# Fitting a nanobody to the ribonuclease P protein of Deferribacter

The surface covered by this nanobody lay across several strands of its target, the ribonuclease P protein component from Deferribacter. Aromatic and aliphatic side chains formed a hydrophobic patch there, bordered by polar and charged residues.

Target sequence: MKFTFKKYERIRKKKEFEHVFSSGRWLNSKYVDICYAFGQSRKAGFIVSKKISKKAVIRNKVKRKLREIYRLNKHSLPDNLQLIIVAKKGVDKLKYSDLENEIKTLFNYISDKID

Starting nanobody: QVQLQESGGGLVQAGGSLRLSCAASGSISSINTRTWYRQAPGKQREWVATMLSDGLTFYASSVEGRFTLSRDNAKNTVYLQMNSLKPEDTAVYYCNLWEPPTEYWGQGTQVTVSS

Predicted complex (target, then binder):
């Protein structure tokens, strides 16, 4: 079992984001929203808009936290799940452990809905 | 517990405009992500646009630049402004929201674009 997050696991192109949005389901939470869909392989993407912060260094720090949390927790999800994590207002001020707990709760919900 | 009501559909000539409304009522805990889908006869449901709870918007490539999402938080209503309509935009338009743990759909509103 590997906890890497390689380039081929990343959703980066507009068409890849659109695929997840068009075929996926949304979960709303306090500091993140998640859209998830099934595909051919495990993939994840992360959106941190300027509405979170106008400072790129802050947005990049949030994105790095989201990638780390995904990387360490992705095996609680099916190996063909593709998801997009969207940061919401206040996430930049949240402790890593609180953000991780919120995301783990959402991952558990997704896993429970999958039969 | 949550009801969605779409309105604003109708018959319009190519190049015309319509504004769809998706009003949410009932036991809503917060402002939620709102998504528009459409389905033409004999075709698969197609994602059109999504507005996240924080107001971020995303559009399918087929409608980007022509369709615009907006909202009135006091009325719990999301609007889809559809400009430069084409015959291929003809479909039943559905509003969707997620109020955890339940997904809600409206009954749809017909949009018909004549050439």
């Amino acid at each position: 079992m590997k906890f890497t997050f390689k380039k081929y696991e990343r959703i980066r192109k507009k068409k890849e984001f659109e695929h997840v949005f068009s075929s996926g389901r949304w979960l709303n939470s306090k500091y993140v929203d998640i859209c998830y869909a099934f595909g051919q392989s495990r993939k994840a993407g992360f959106i941190v808009s300027k509405k979170i912060s106008k400072k790129a260094v802050i947005r990049n720090k949030v994105k790095r936290k989201l990638r780390e949390i995904y990387r360490l927790n992705k095996h609680s999800l099916p190996d063909n799940l593709q998801l997009i994590i969207v940061a919401k207002k206040g996430v930049d001020k949240l402790k890593y452990s609180d953000l991780e707990n919120e995301i783990k709760t959402l991952f558990n919900y997704i896993s429970d809905k999958i039969d | 517990q949550v009801q969605l009501q779409e309105s604003g559909g109708g018959l319009v000539q190519a190049g015309g405009s319509l504004r769809l409304s998706c009003a949410a009522s009932g036991s809503i805990s917060s402002i939620n992500t709102r998504t528009w889908y459409r389905q033409a006869p004999g075709k698969q449901r197609e994602w059109v646009a999504t507005m996240l709870s924080d107001g971020l918007t995303f559009y399918a490539s087929s409608v980007e630049g022509r369709f615009t999402l907006s909202r009135d938080n006091a009325k719990n209503t999301v609007y889809l402004q559809m400009n430069s309509l084409k015959p291929e935009d003809t479909a039943v338009y559905y509003c969707n929201l997620w109020e955890p743990p339940t997904e809600y759909w409206g009954q749809g509103t017909q949009v018909t674009v004549s050439s």

Numbering runs sequentially along each chain and follows no antibody scheme. All structures and outcomes here were computed rather than measured, so real binding may differ.

At the start, binder T33 in CDR1 and T50 and L52 in CDR2 rested on target W26, while binder F58 covered target F21 and I47. CDR3 reached target R25 and Y109, and the framework met target K14, E18, F21 and S22. Each candidate was made from the best design so far, the incumbent, and compared with it.

## 1. W98->Q

The W98->Q variant looked like a far better binder than the starting design in the prediction. In CDR3, tryptophan had lain against target R25, W26, L27 and Y109. Glutamine instead hydrogen-bonded to the backbone of target W26, and binder I31 gained contact with target N28. An exposed strand backbone may have suited a polar amide better than a bulky ring. This candidate became the incumbent.

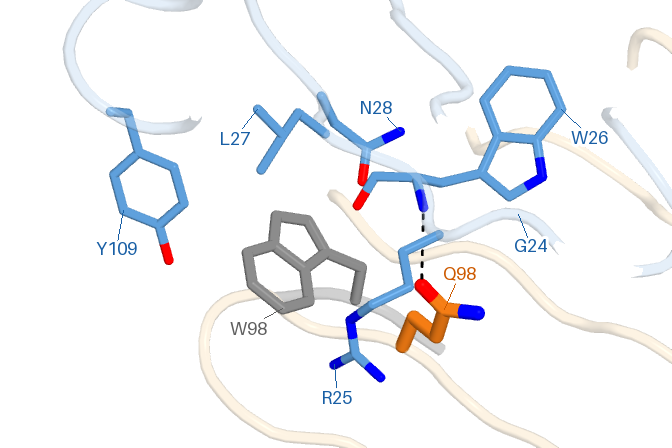
W98->Q, with the old side chain gray, the new one orange, and target residues including R25, W26 and Y109 blue. Each close-up shows one of several predicted models, with close polar atoms joined by dashes; only those that persist from model to model count as bonds in the text.

## 2. I31->H/L56->Q/P101->M

It seemed from the model that I31->H/L56->Q/P101->M bound about as strongly as the incumbent. Binder position 31 shifted from target N28 to S29 and K30. In CDR2, Q56 replaced glancing contacts with hydrogen bonds to target S49 and the A87 backbone, while M101 in CDR3 settled on target Y109. The added contacts brought no net gain, and the swaps were dropped.

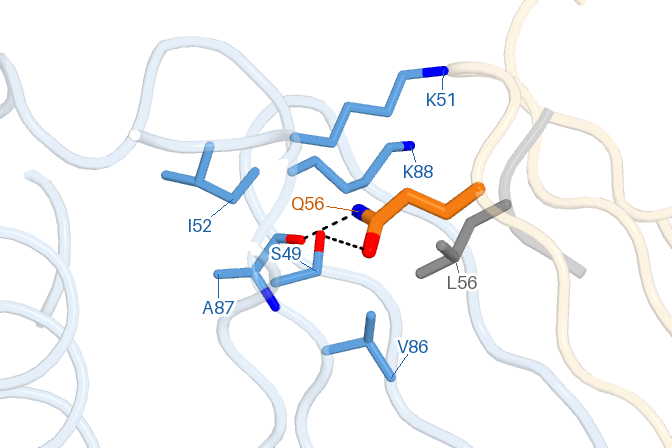
L56->Q beside target S49, K51 and A87.

## 3. F58->V/E103->D

Honestly, the F58->V/E103->D mutant looked like a large step backward in the prediction. Valine kept target F21 but lost I47 and V86, and aspartate gave up the salt bridge from CDR3 to target R25. Both shorter side chains probably lacked reach, though their shares of the loss could not be separated.

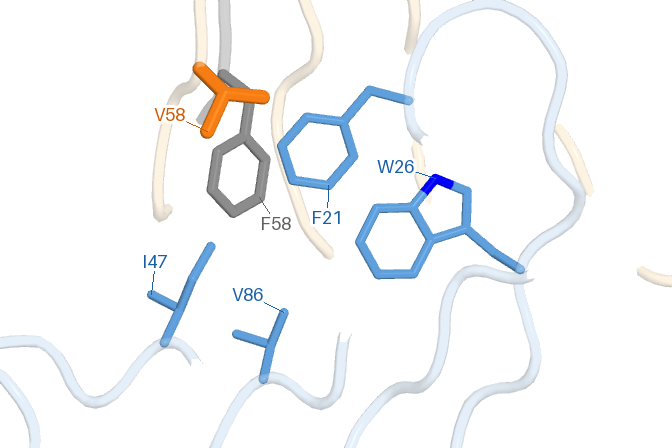
F58->V beside target F21, W26, I47 and V86.

## 4. I31->L/F58->L/Y59->F

The I31->L/F58->L/Y59->F swaps compromised predicted affinity. Binder L58 lay on target W26 instead of F21, I47 and V86, and L31 only grazed target N28. Binder F59 gained a backbone hydrogen bond to target K14. Losing the ring at 58 was a plausible cause, but it was not isolated here.

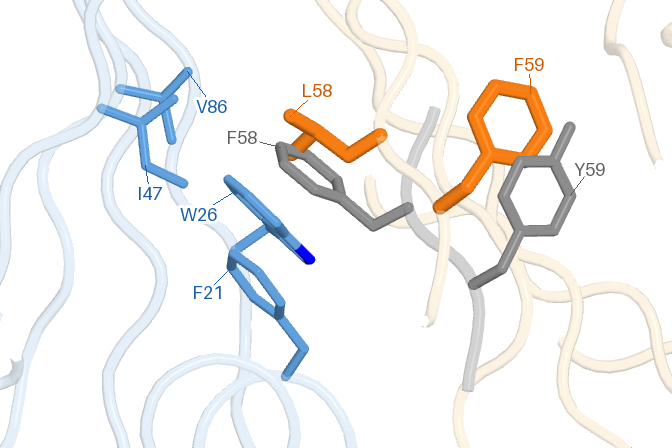
F58->L/Y59->F with target F21, W26, I47 and V86.

## 5. F58->I

Were F58->I adopted, the target would be expected to be held more weakly. Isoleucine touched target F21 and W26 but missed I47 and V86, and new contacts elsewhere with target S22 and K88 did not compensate. This single swap suggested that the patch needed phenylalanine's shape as well as its hydrophobicity.

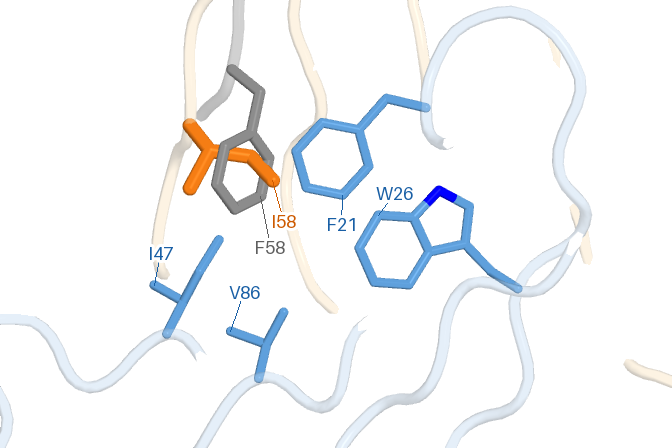
F58->I beside target F21, W26, I47 and V86.

## 6. I31->L/P101->G

The I31->L/P101->G variant was modelled as a better binder than the incumbent. Binder position 31 moved from target N28 to S29. Where proline had only brushed target Y109, glycine formed a backbone hydrogen bond to it, perhaps helped by a more flexible loop. CDR2 also gained hydrogen bonds to target K88 and K51. Neither swap could take sole credit, and both were carried forward.

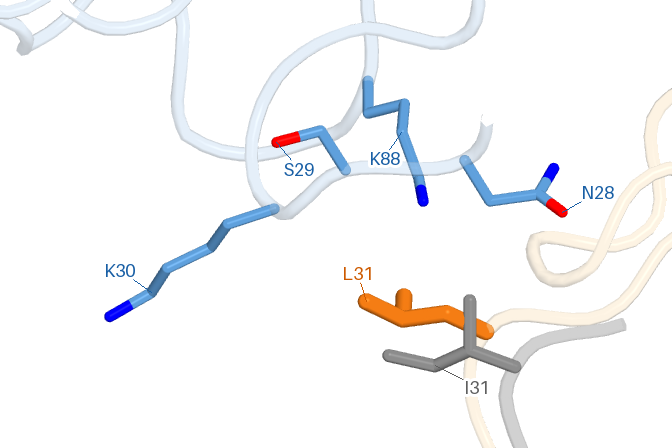
I31->L beside target N28, S29, K30 and K88.

## 7. Q98->W/P100->G

It seemed that Q98->W/P100->G, as modelled, bound less strongly than the incumbent. Tryptophan leaned on target R25 and W26 but lost the hydrogen bond to the W26 backbone. Position 100 stayed marginal, while the links from binder G101 to target Y109 and binder E103 to target R25 disappeared, suggesting that CDR3 sat less well overall.

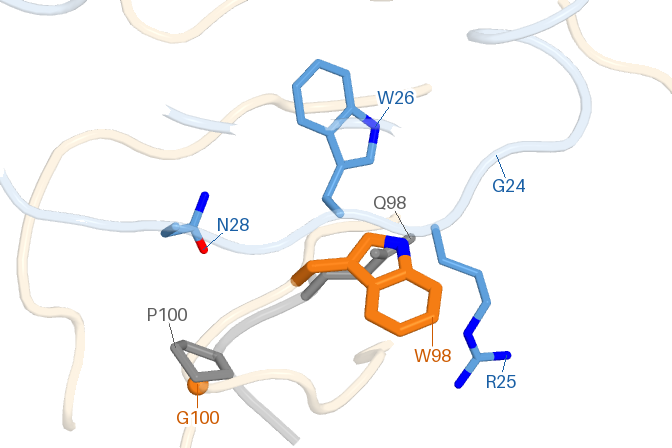
Q98->W/P100->G with target G24, R25, W26 and N28.

## 8. D54->E/G55->W

The D54->E/G55->W mutant looked, frankly, like a predicted step backward. Both original CDR2 residues had hydrogen-bonded to target K51 through their backbones. W55 now lay against that lysine, E54 found no steady partner, and binder S53 lost its bond to target K88. The turn may have tolerated larger residues poorly.

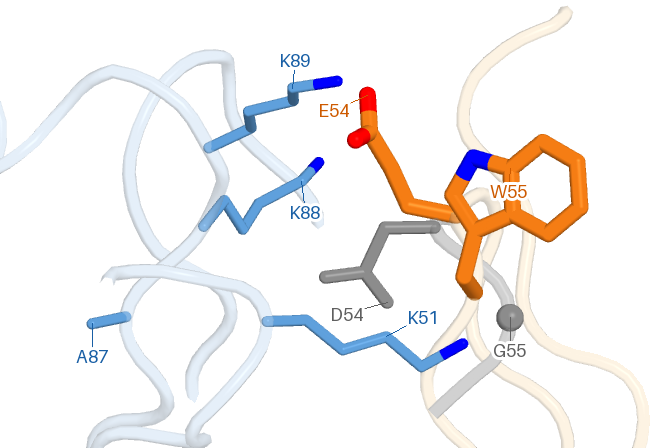
D54->E/G55->W with target K51, A87, K88 and K89.

## 9. N32->L/Q98->W

The N32->L/Q98->W swaps severely compromised computed affinity. L32 in CDR1 made fuller contact with target N28, and W98 touched target R25 and W26 while its backbone bonded to N28. However, glutamine's bond to the target W26 backbone was gone again, as were the contacts of binder L31 with target S29 and binder F58 with target W26. Those losses apparently outweighed the gains.

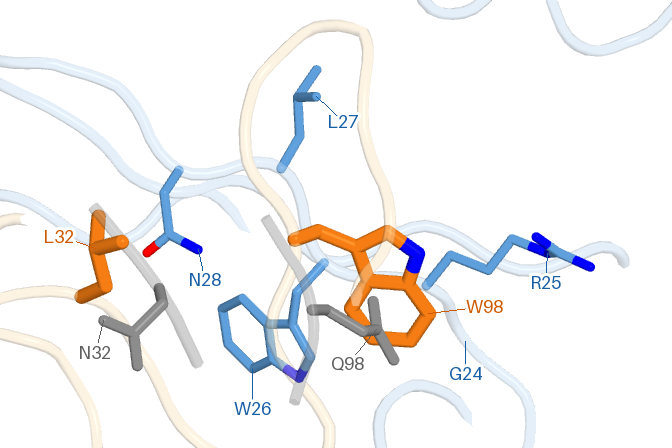
N32->L/Q98->W with target R25, W26, L27 and N28.

## 10. L31->I/L52->Y/F58->L

Were L31->I/L52->Y/F58->L adopted, the predicted hold on the target would be far weaker. In the incumbent, binder L31 touched target S29, L52 covered target W26, D33 and V86, and F58 covered target F21, W26 and I47. The candidate could not be placed reliably, so its contacts were unknown, and crowding by tyrosine remained a guess.

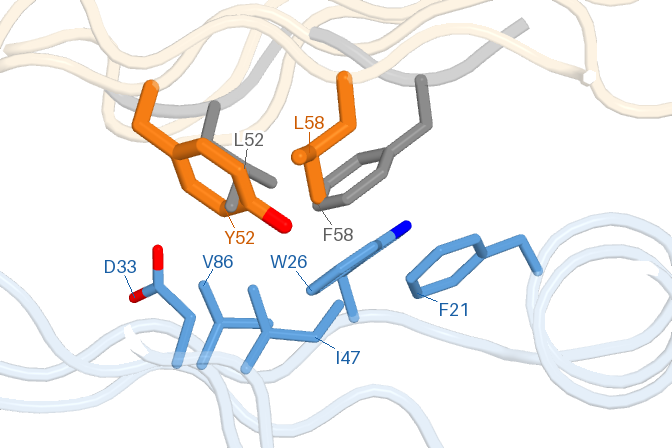
L52->Y/F58->L with target F21, W26, D33, I47 and V86.

## 11. D54->S

The D54->S variant looked like a worse binder than the incumbent in the model. Position 54 lost its backbone hydrogen bond to target K51, and serine only skimmed K51 and K88. Removing a negative charge near two lysines may also have contributed.

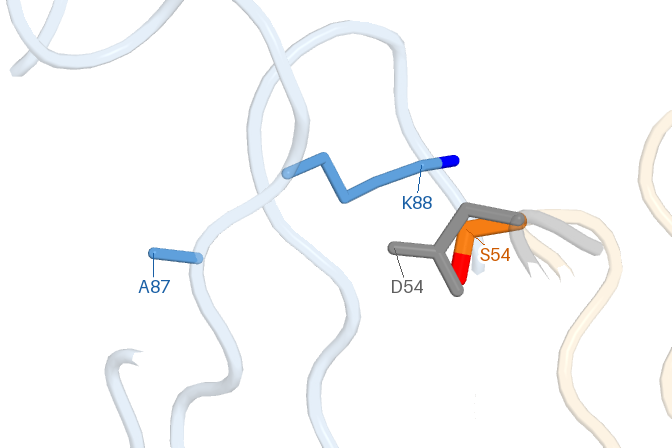
D54->S beside target A87 and K88.

## 12. T33->S

It seemed from the prediction that T33->S bound far less strongly than the incumbent. Threonine had pressed against target W26 and hydrogen-bonded to N28, whereas serine hardly engaged either. Binder L31 and F58 also lost contacts. Because serine keeps the hydroxyl, the missing methyl group probably both supplied packing and oriented that bond.

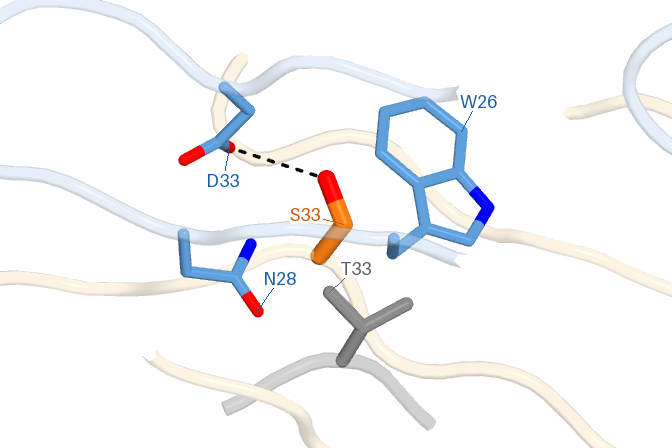
T33->S beside target W26, N28 and D33.

## 13. E103->S

Honestly, the modelled E103->S mutant looked like a step backward. The salt bridge to target R25 vanished without replacement, and binder F58 slipped off target W26. Together with the earlier aspartate, this suggested that the position needed both length and negative charge.

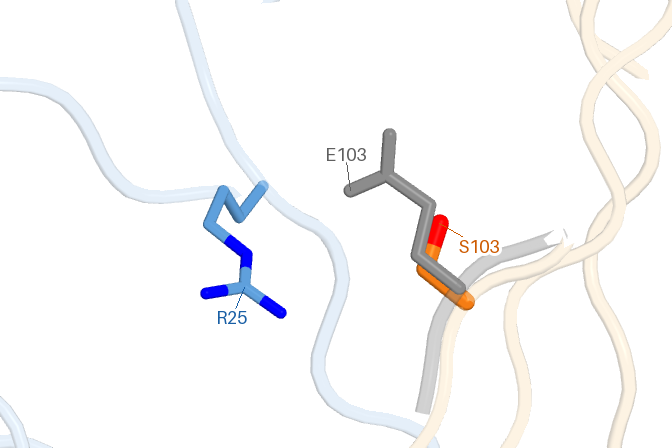
E103->S beside target R25.

## 14. E99->P

The E99->P swap sharply reduced predicted affinity. This CDR3 glutamate had scarcely touched target N28, and proline made no steady contact, so direct interactions explained little. Binder L31 lost target S29 and binder F58 lost target W26, hinting that a constrained backbone had shifted the wider fit.

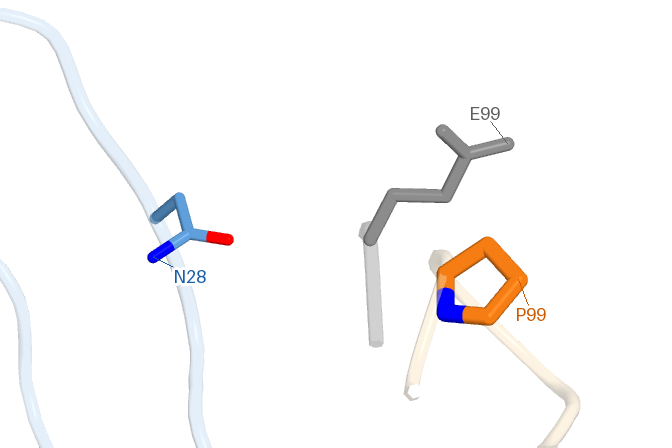
E99->P beside target N28.

## 15. G101->Y

Were G101->Y adopted, the target would be held about equally tightly, according to the model. Tyrosine rested against target Y109 in place of glycine's backbone hydrogen bond. The exchange appeared even, and the incumbent kept glycine.

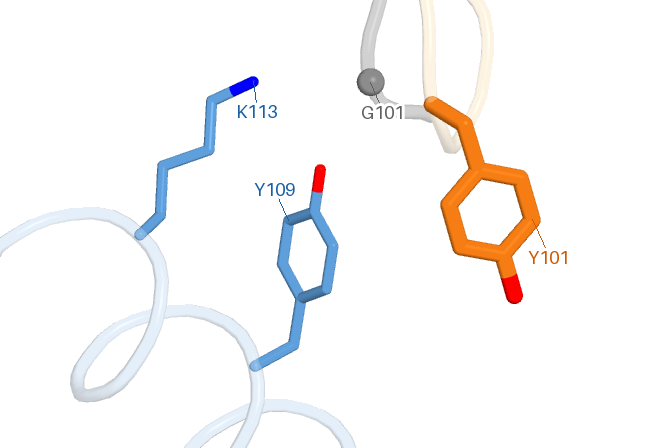
G101->Y beside target Y109 and K113.

## 16. N32->W/D54->S/P100->G

The N32->W/D54->S/P100->G variant was predicted to be a better binder than the incumbent. The contacts did not explain why. W32 only grazed target N28, as asparagine had, G100 had no steady partner, and hydrogen bonds to target K51, K88 and Y109 were lost. D54->S alone had fared worse, so the gain presumably came from the other swaps or the combination. All three were carried forward.

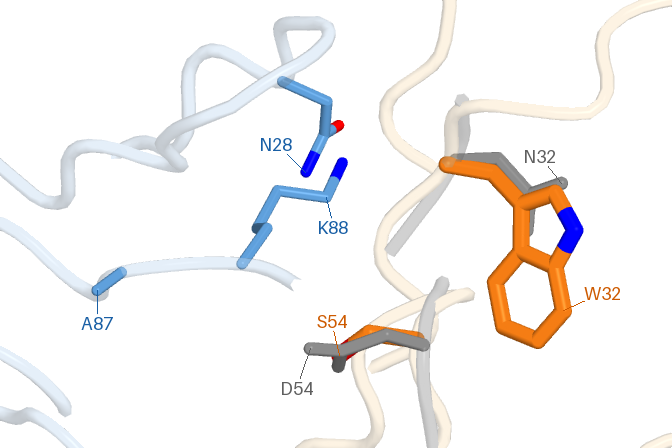
N32->W/D54->S with target N28, A87 and K88.

## 17. F58->M

It seemed that F58->M bound less strongly than the incumbent in the computation. Methionine retained target F21 and W26 but lost I47, and a new contact between binder Q98 and target R25 did not make up for it. A flexible chain apparently filled the patch less well than a flat ring.

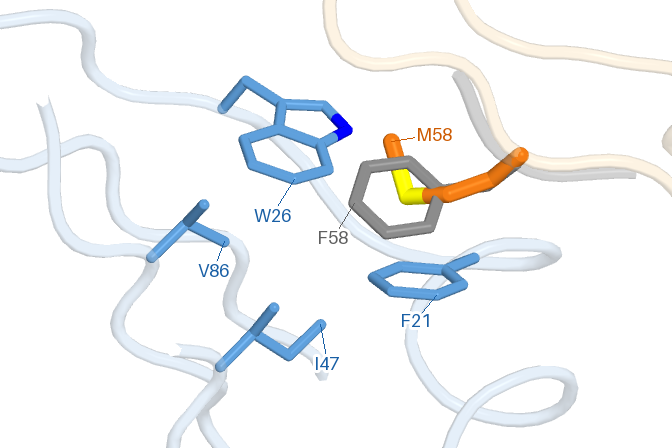
F58->M beside target F21, W26, I47 and V86.

## 18. W32->S/T50->I/F58->L

The W32->S/T50->I/F58->L mutant looked like a large step backward in predicted binding. Binder W32 had been peripheral, but T50 and F58 had both rested on target W26. Changing them together may have disrupted that packing, although no trustworthy arrangement of the complex emerged to show it.

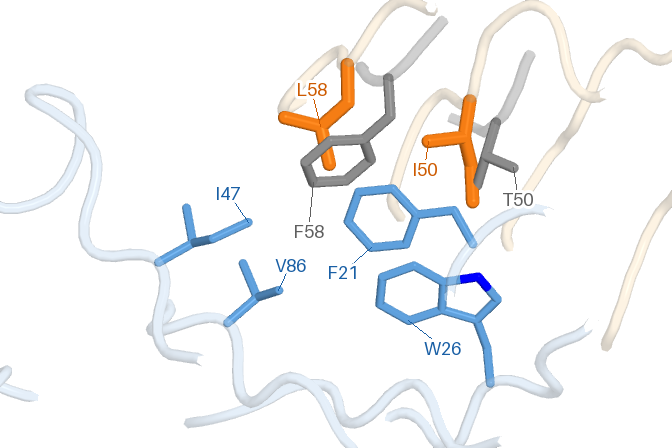
T50->I/F58->L with target F21, W26, I47 and V86.

## What the target wanted

Candidate 16 was the overall best and was predicted to bind far better than the start. It carried I31->L/N32->W/D54->S/W98->Q/P100->G/P101->G.

Final nanobody: QVQLQESGGGLVQAGGSLRLSCAASGSISSLWTRTWYRQAPGKQREWVATMLSSGLTFYASSVEGRFTLSRDNAKNTVYLQMNSLKPEDTAVYYCNLQEGGTEYWGQGTQVTVSS

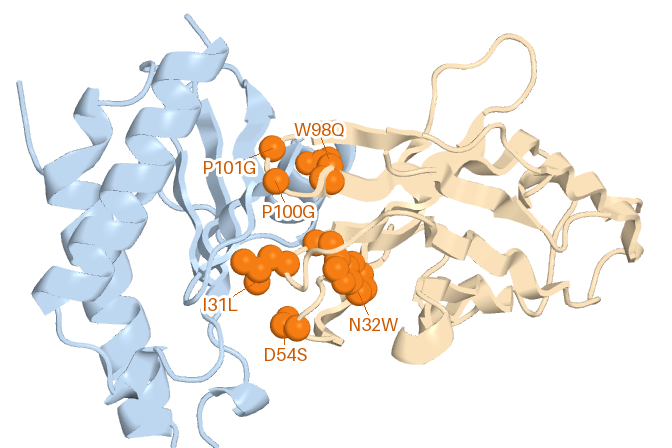
The final complex, with the target pale blue, the binder pale orange, and side chains that differ from the start as orange spheres.

The predictions favored a binder built around target W26. Binder T33, T50, L52 and F58 packed against it, with threonine at 33 also bonding to target N28 and phenylalanine at 58 reaching target F21 and I47. In CDR3 they favored glutamine at 98 for the target W26 backbone and a long acidic side chain at 103 for target R25. The framework contacts persisted but were never tested: W47 on target E18, F21 and S22, S61 bonded to target E18, and E64 paired with target K14.

Around the edge, the predictions accepted glycine or tyrosine at binder position 101, while the retained swaps at 31, 32, 54, 100 and 101 were supported only in combination. They disfavored non-aromatic replacements at 58, serine at 33, tryptophan at 98, proline at 99, shorter residues at 103, and enlarging 54 and 55 together.